# Side-chain replacements in a nanobody against a RelE/StbE family toxin

The target is a RelE/StbE family addiction module toxin from Pseudomonadota.

Target sequence: MLVIEWTVHALTDVDNIIDFIFDDNPNAAFEMDLLIHDSVQHLAALPYIGRKGRVENTREYVIHPNYLIIYEIALNHLRILSVLHVRKEYP

Starting nanobody, numbered sequentially along the chain: QLQLVESGGGLVQAGGSLRLSCTASGSPRRMGWFRQGPGKEREFVAVINVRTGKTYYVDSVKGRFTISRDNAKNTLYLQMNSLKSEDTAVYYCAAIAPFDYSERYWGKGTRVTVSS

Structure prediction before any mutation:
Amino acid sequence: MLVIEWTVHALTDVDNIIDFIFDDNPNAAFEMDLLIHDSVQHLAALPYIGRKGRVENTREYVIHPNYLIIYEIALNHLRILSVLHVRKEYP
Amino acid sequence: QLQLVESGGGLVQAGGSLRLSCTASGSPRRMGWFRQGPGKEREFVAVINVRTGKTYYVDSVKGRFTISRDNAKNTLYLQMNSLKSEDTAVYYCAAIAPFDYSERYWGKGTRVTVSS
């Protein structure tokens, strides 16, 4: 498994998503937080299952119909760059 | 493995107060409290974001319960005031581990009994 590295930006993304869900549905927020955690563990084991991202040397992994993870693979590290709504433009 | 150890439960009269504590062996991003009353399903009570300090509560405890965390001691607290008989439950500490844990974690629970 690759060593997981969370960027501050990606941690902030997760916090914003979970806080948004908590306002309406605390159980769904808790489940989403766990899904994000489990998805990153899955990516650390199988880092190439995501598709190539819009930015050079990045990949995308859809974790939920509404959300995806932007990440990169560097040497022995899986670096989590962003967690985004699937319809959000980026970079 | 992440380990969660709850304490502070007991018997208290309605209108009284208790403070629950939970120590964690790891560094979770979020911690919270759930409870299970007699013959009921486990329900969410409160959660705190460890990084930002932001909190959320189930409506039935708003204004009466306060979740907090001492980052230096890696300890989660639930201050329960104005206790009611419907608050009688086993209270479970819960944490979402960072990326180095693959399992969801519950403590063993601490019993709170509110008598009339």
């Amino acid at each position: 498994m690759l060593v997981i590295e969370w960027t501050v930006h990606a941690l902030t993304d997760v916090d914003n998503i979970i806080d948004f869900i908590f306002d309406d549905n605390p159980n769904a927020a808790f489940e989403m937080d766990l899904l994000i955690h489990d998805s990153v563990q899955h990516l650390a084991a199988l880092p190439y299952i995501g598709r190539k991202g819009r930015v050079e040397n990045t990949r995308e992994y859809v974790i939920h119909p509404n959300y995806l993870i932007i990440y990169e693979i560097a040497l022995n590290h899986l670096r989590i760059l962003s967690v985004l709504h699937v319809r959000k433009e980026y970079p | 493995q992440l380990q969660l150890v709850e304490s502070g439960g007991g018997l208290v009269q309605a209108g009284g107060s208790l403070r629950l504590s939970c120590t964690a062996s790891g560094s979770p991003r979020r911690m919270g409290w759930f409870r299970q009353g007699p013959g009921k399903e486990r329900e969410f009570v409160a959660v705190i974001n460890v990084r930002t300090g932001k909190t959320y509560y189930v409506d039935s405890v708003k204004g009466r319960f306060t979740i907090s965390r001492d980052n230096a001691k890696n300890t989660l607290y639930l201050q329960m005031n104005s206790l009611k008989s419907e608050d009688t439950a086993v209270y479970y500490c819960a944490a979402i581990a960072p990326f180095d844990y693959s399992e969801r974690y519950w403590g063993k629970g601490t019993r709170v009994t509110v008598s009339s």

All structures and outcomes here are computed predictions, and none has been tested by experiment.

1. The first candidate has leucine in place of the binder's Ile96, glutamate in place of Phe99 and proline in place of Tyr101. Together they are predicted to strengthen binding, so this becomes the template, the design that subsequent candidates are built on and compared with. Leu96 lies against target Phe30, Asp33 and Leu34, as isoleucine did. Position 99 gives up target Trp6 and Gln41, while position 101 trades a backbone hydrogen bond to target His37 for packing against His37, Asp38 and Gln41. Elsewhere, binder Arg51 gains target Leu11, and binder Arg104 leaves target Leu34. No single replacement can take the credit.

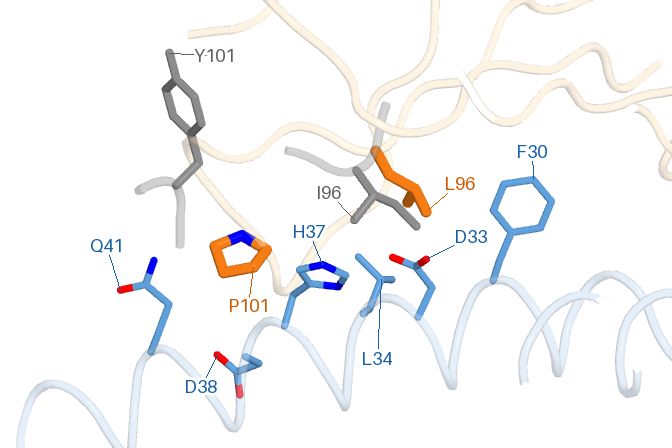
Leucine in place of Ile96 and proline in place of Tyr101, with old side chains gray, new ones orange, and target residues including Phe30, Leu34 and His37 blue. In every panel, a dashed line is a polar contact in that particular model; some don't hold up in repeat predictions, and the text doesn't count them.

2. Glutamine in place of the binder's Arg29 is predicted to weaken binding greatly, and the template stands. The arginine forms a salt bridge with target Asp33 and both hydrogen-bonds to and rests against target His37. With glutamine, the nanobody cannot be placed reliably on the target. A shorter, neutral side chain cannot make that salt bridge, which may explain the loss.

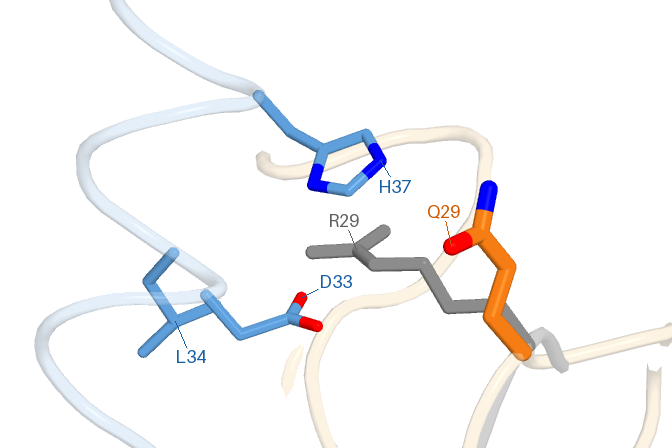
Glutamine in place of Arg29, overlaid on the template's pose beside target Asp33, Leu34 and His37.

3. Histidine in place of the binder's Arg29 gives a predicted loss and is not kept. His29 touches target Leu11 instead of Asp33 and His37, and binder Arg104 picks up target Leu34. These contacts apparently cannot make up for the reach and positive charge that a short, mostly neutral histidine lacks.

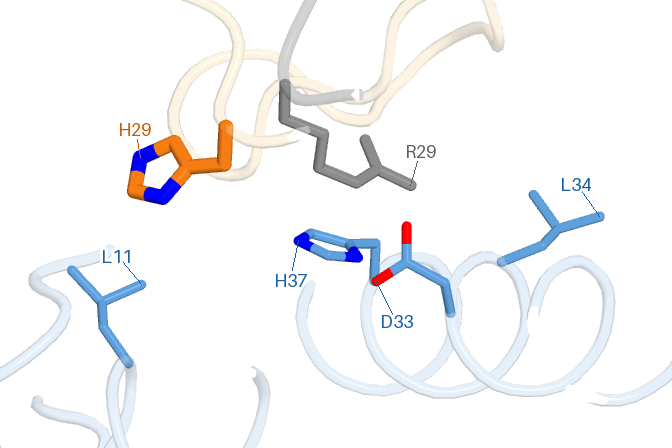
Histidine in place of Arg29, with target Leu11, Asp33, Leu34 and His37.

4. This candidate carries asparagine in place of Leu96, arginine in place of Ser102 and tyrosine in place of Arg104. The predicted effect is strongly negative, so all are discarded. In the template, Leu96 covers target Phe30 and Leu34, Ser102 only grazes the target, and Arg104 pairs with target Glu31. The candidate has no dependable pose to inspect. A polar amide on a hydrophobic patch is a plausible cost, but it cannot be separated from the other changes.

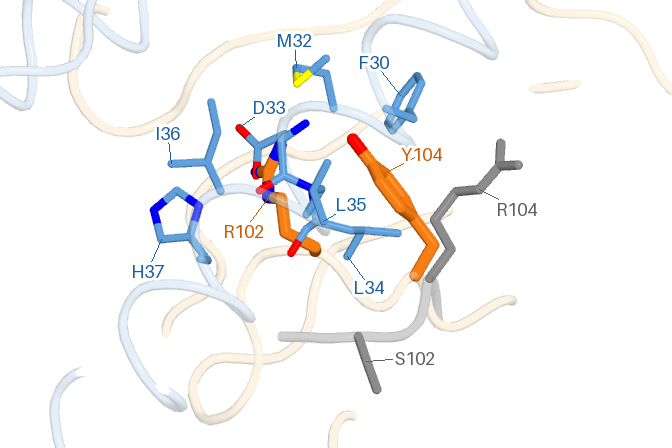
Tyrosine in place of Arg104 and arginine in place of Ser102, overlaid on the template's pose near target Phe30, Leu34 and His37.

5. Histidine in place of the binder's Lys54, leucine in place of Pro101 and tyrosine in place of Glu103 are together expected to hurt badly. The template is retained. Its Lys54 makes a salt bridge with target Asp19, its Pro101 fits against target His37, Asp38 and Gln41, and its Glu103 hardly reaches target Leu34. Losing the charge pair or the rigid proline could matter, but the candidate's placement is too uncertain to tell.

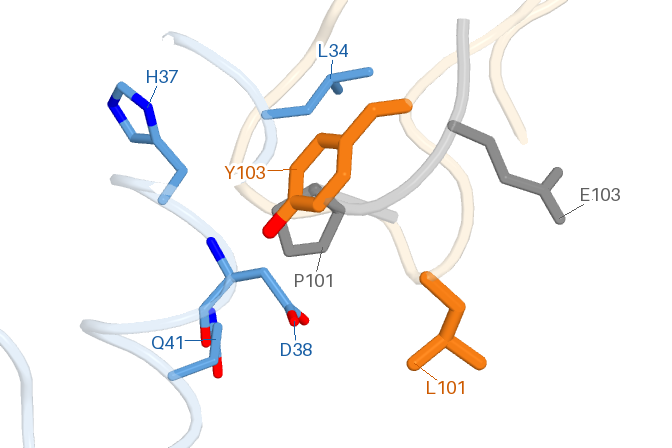
Leucine in place of Pro101 and tyrosine in place of Glu103, overlaid on the template's pose with target Leu34, His37, Asp38 and Gln41.

6. Valine in place of the binder's Pro98 is predicted to be advantageous, and it enters the template. Neither residue keeps a steady contact with the target, so contacts do not explain the gain. Proline restricts the backbone, and removing it here might let the loop that carries Leu96 and Pro101 settle more comfortably.

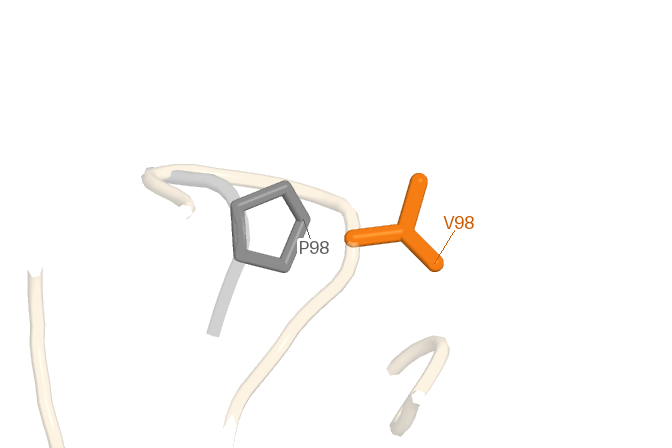
Valine in place of Pro98, with no target residue near enough to draw.

7. With isoleucine in place of the binder's Arg104, predicted binding is about the same, and the template keeps arginine. Arg104 leans on target Phe30 and forms a salt bridge with Glu31, whereas isoleucine meets target Leu34. The new hydrophobic contact may offset what is lost, and this particular salt bridge appears dispensable.

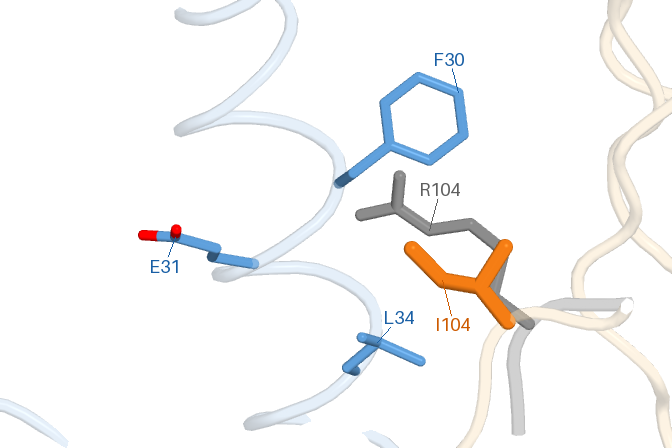
Isoleucine in place of Arg104, with target Phe30, Glu31 and Leu34.

8. Tyrosine in place of the binder's Arg30 is predicted to be damaging and is set aside. The arginine sits against target Ile18 and makes salt bridges with Asp15, Asp19 and Asp33. Tyrosine keeps target Ile18, adds Phe22 and hydrogen-bonds to Asp19, while binder Arg51 loses a hydrogen bond to target Thr12. Aromatic packing seems a poor exchange for a positive charge amid clustered aspartates.

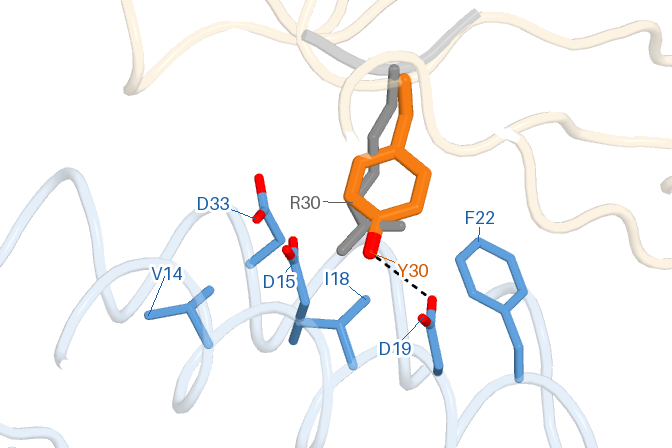
Tyrosine in place of Arg30, with target Asp15, Ile18, Asp19, Phe22 and Asp33.

9. Threonine in place of the binder's Pro28 brings a predicted gain and is carried forward. Position 28 has no lasting contact with the target before or after, so the contacts offer no reason. It directly precedes binder Arg29 and Arg30, and a freer backbone could help to position them, though this is conjecture.

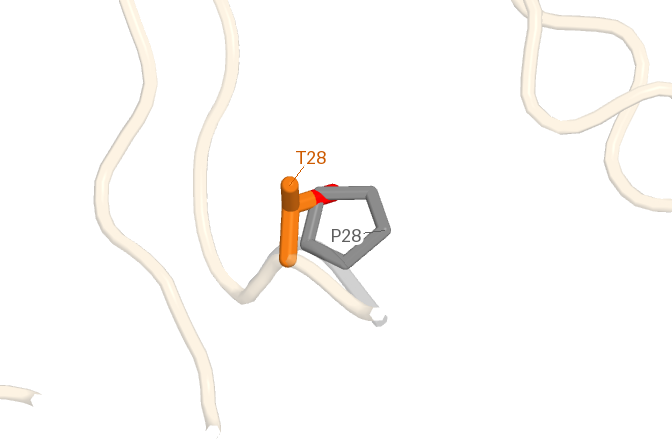
Threonine in place of Pro28, with no target residue within drawing range.

10. The binder now receives lysine in place of Arg29, valine in place of Leu96 and tyrosine in place of Ser102. The result is a large predicted loss, leaving the template unchanged. No trustworthy pose emerges. In the template, Arg29 holds target Asp33 and His37, Leu96 covers target Phe30 and Leu34, and Ser102 hydrogen-bonds to target Asp38. Lysine preserves charge and valine preserves hydrophobicity, but both are shorter than what they replace, and tyrosine is much bulkier than serine. Any of these could spoil the fit.

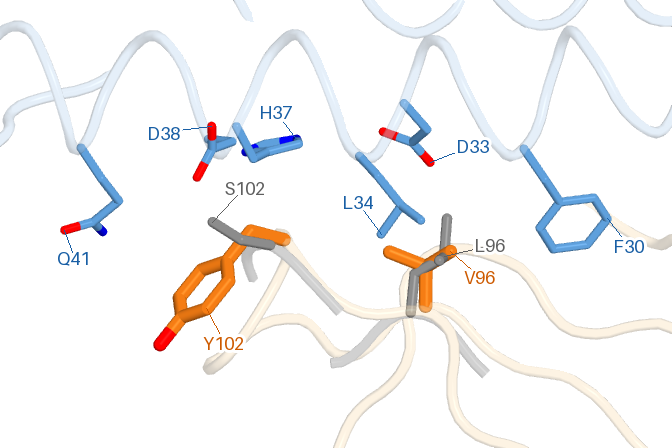
Tyrosine in place of Ser102 and valine in place of Leu96, with target Phe30, Asp33, Leu34 and Asp38.

11. Valine in place of the binder's Met31 is predicted to be tolerated, with no clear benefit, so methionine stays. Neither side chain engages the target consistently. Although position 31 is next to binder Arg30, neighbours in a strand usually point in opposite directions, which could explain their different sensitivity.

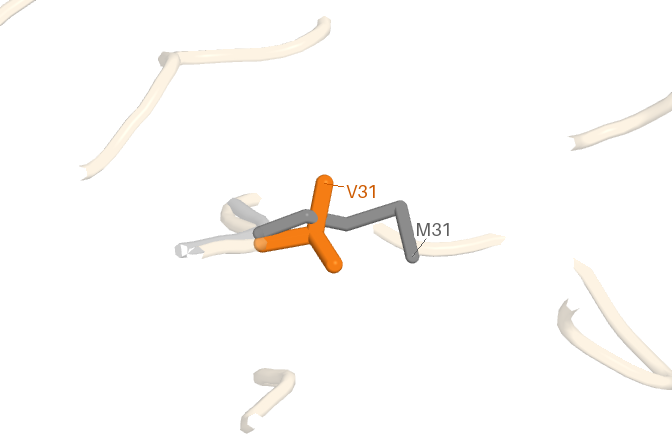
Valine in place of Met31, with no target residue close enough to show.

12. Aspartate in place of the binder's Asn49, tryptophan in place of Tyr56 and arginine in place of Ser102 are predicted to weaken binding sharply, and none is adopted. The template's Asn49 hydrogen-bonds to target Asp15, its Tyr56 rests on target Asp19 and Phe22, and its Ser102 bonds to target Asp38. The candidate finds no convincing binding position. Repulsion between the new aspartate and target Asp15 is a reasonable suspect, as is crowding by the larger side chains.

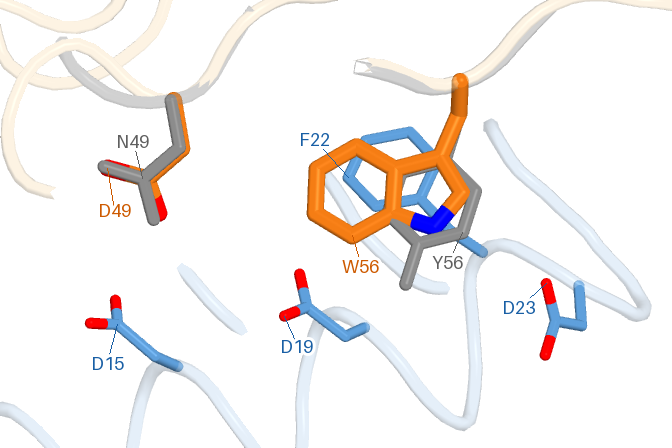
Tryptophan in place of Tyr56 and aspartate in place of Asn49, overlaid on the template's pose with target Asp15, Asp19, Phe22 and Asp23.

13. This candidate has leucine in place of Val47, aspartate in place of Pro101 and phenylalanine in place of Ser102. It is predicted to be very damaging and is dropped. The nanobody shifts on the target. Leu47 still meets target Phe22, but Asp101 only brushes target Leu11, and Phe102 leaves target Asp38 for a patch including Trp6, Val14 and Ile36. Binder Arg29 moves from target Asp33 and His37 to Leu11, Thr12 and Asp15. The new hydrophobic packing does not appear to repay the disruption, though the responsible replacement is unknown.

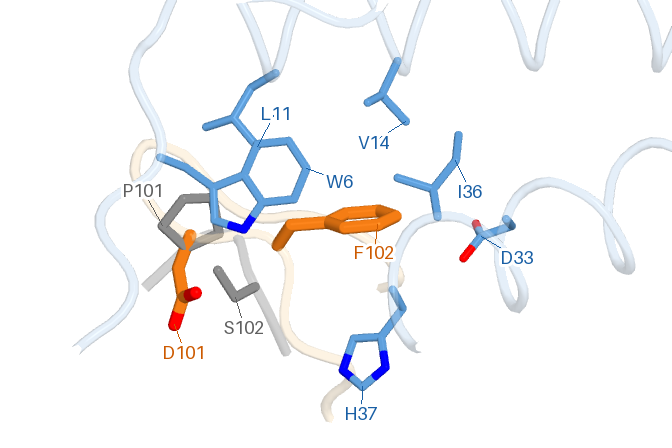
Phenylalanine in place of Ser102 and aspartate in place of Pro101, with the template overlaid on the new pose near target Trp6, Leu11, Val14 and Ile36.

14. Lysine in place of the binder's Arg29 comes with glycine in place of both Leu96 and Ser102. The predicted effect is heavily negative, and the template holds. The pose moves again: Lys29 lies by target Leu11 and Asp15, Gly96 loses the leucine's packing, and Gly102 scarcely meets the target. Binder Arg30 also loses its salt bridge to target Asp33, although new polar contacts form, such as binder Lys54 with target Asp23. Glycine removes side-chain surface and loosens a loop, but its effect is entangled with that of the lysine.

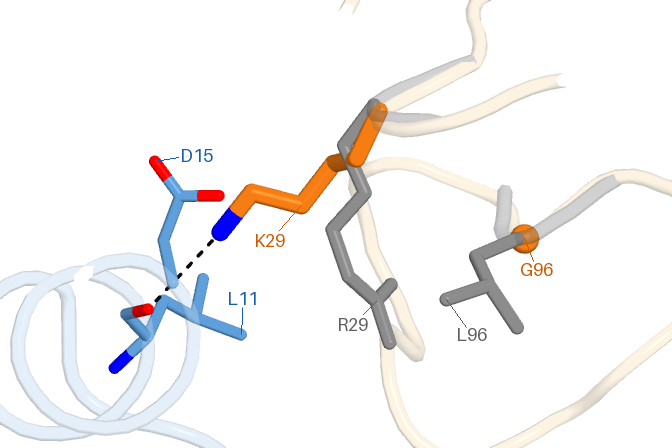
Lysine in place of Arg29 and glycine in place of Leu96, with the template overlaid on the new pose near target Leu11 and Asp15.

15. Serine in place of the binder's Arg29 is expected to hurt severely and is not retained. Small and uncharged, serine keeps none of arginine's contacts with target Asp33 and His37, which probably accounts for much of the loss. Binder Ser102 also loses its hydrogen bond to target Asp38, and a salt bridge gained between binder Lys54 and target Asp19 does not compensate.

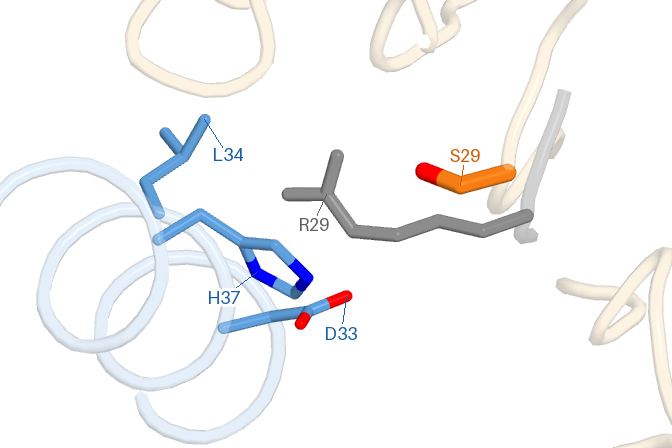
Serine in place of Arg29, with target Asp33, Leu34 and His37.

16. Methionine in place of the binder's Arg30 is predicted to weaken binding, so arginine remains. Methionine is long and flexible but neutral, and it only skims target Ile18, Phe22 and Asp33. The arginine's salt bridges disappear, although binder Lys54 pairs with target Asp19. Taken with the tyrosine result, this suggests that position 30 needs positive charge as well as bulk.

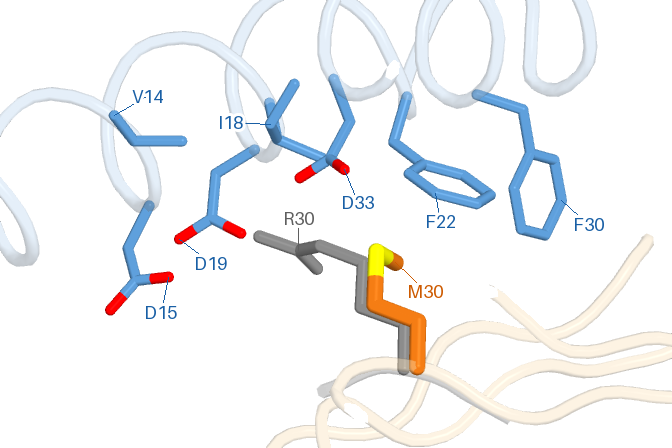
Methionine in place of Arg30, with target Asp15, Ile18, Asp19, Phe22 and Asp33.

17. For histidine in place of the binder's Ser102, the predicted effect is roughly neutral, and the template keeps serine. Histidine hydrogen-bonds to and lies against target Asp38 just as serine does, which may be why the larger ring is accepted. Binder Lys54 gains a salt bridge to target Asp19 and binder Arg104 a hydrogen bond to target Asn27, without evident benefit.

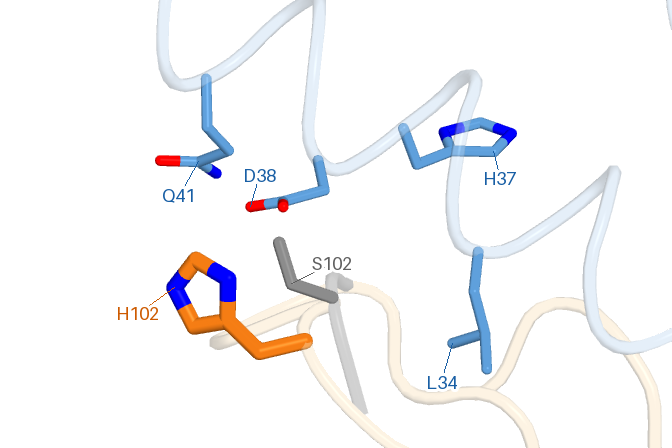
Histidine in place of Ser102, with target Leu34, His37, Asp38 and Gln41.

18. Asparagine in place of the binder's Arg29 produces a large predicted loss and is rejected. It still hydrogen-bonds to target His37, but no longer packs against it or pairs with Asp33. Binder Phe44 and Leu96 also lose target Phe30, and binder Ser102 loses its hydrogen bond to target Asp38. A hydrogen bond alone thus seems insufficient at position 29, where arginine may also steady the wider interface.

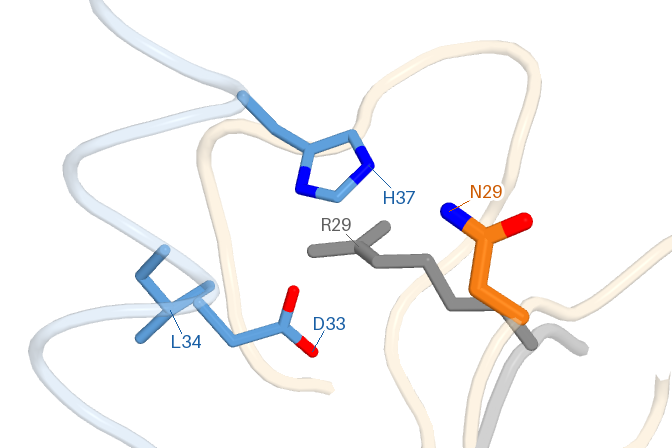
Asparagine in place of Arg29, with target Asp33, Leu34 and His37.

The best design overall is candidate 9. It carries threonine in place of Pro28, leucine in place of Ile96, valine in place of Pro98, glutamate in place of Phe99 and proline in place of Tyr101. Its interface is modelled with confidence, and it is predicted to bind far better than the starting nanobody.

Final sequence: QLQLVESGGGLVQAGGSLRLSCTASGSTRRMGWFRQGPGKEREFVAVINVRTGKTYYVDSVKGRFTISRDNAKNTLYLQMNSLKSEDTAVYYCAALAVEDPSERYWGKGTRVTVSS

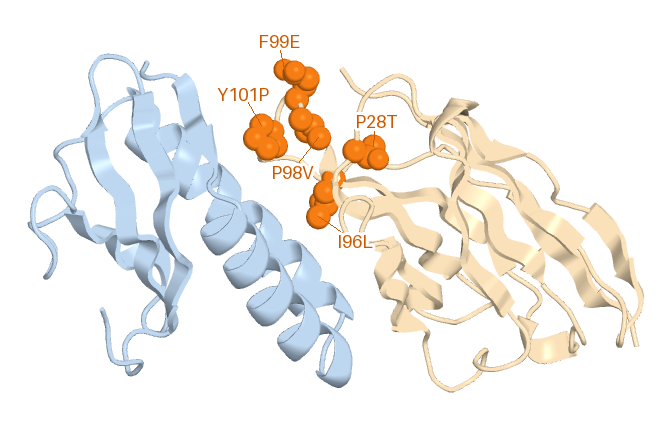
The whole final complex, with the target pale blue, the binder pale orange and the side chains that differ from the start as orange spheres.

Against this acidic, helical surface, the predictions favor arginine at binder positions 29 and 30. Arg29 engages target Asp33 and His37, while Arg30 sits among target Asp15, Asp19 and Asp33. Binder Asn49 and Arg51 add polar contacts with target Asp15.

Beside these charges, the favored design has hydrophobic or aromatic side chains. Binder Phe34, Phe44, Val47, Tyr56 and Leu96 between them cover target Phe22, Pro26, Phe30 and Leu34, and binder Pro101 fits against target His37 and Gln41, although none of these positions is tested alone. Binder position 102 accepts serine or histidine as a hydrogen-bond partner for target Asp38, and position 104 accepts arginine or isoleucine. Away from direct contact, the predictions prefer threonine at binder position 28 and valine at 98 to proline.

The clearest thing to avoid is a neutral side chain at binder position 29 or 30. The predictions also disfavor combinations that make binder position 96 smaller or polar, replace Pro101, or put an acid next to target Asp15, though the evidence there comes only from replacements made in groups.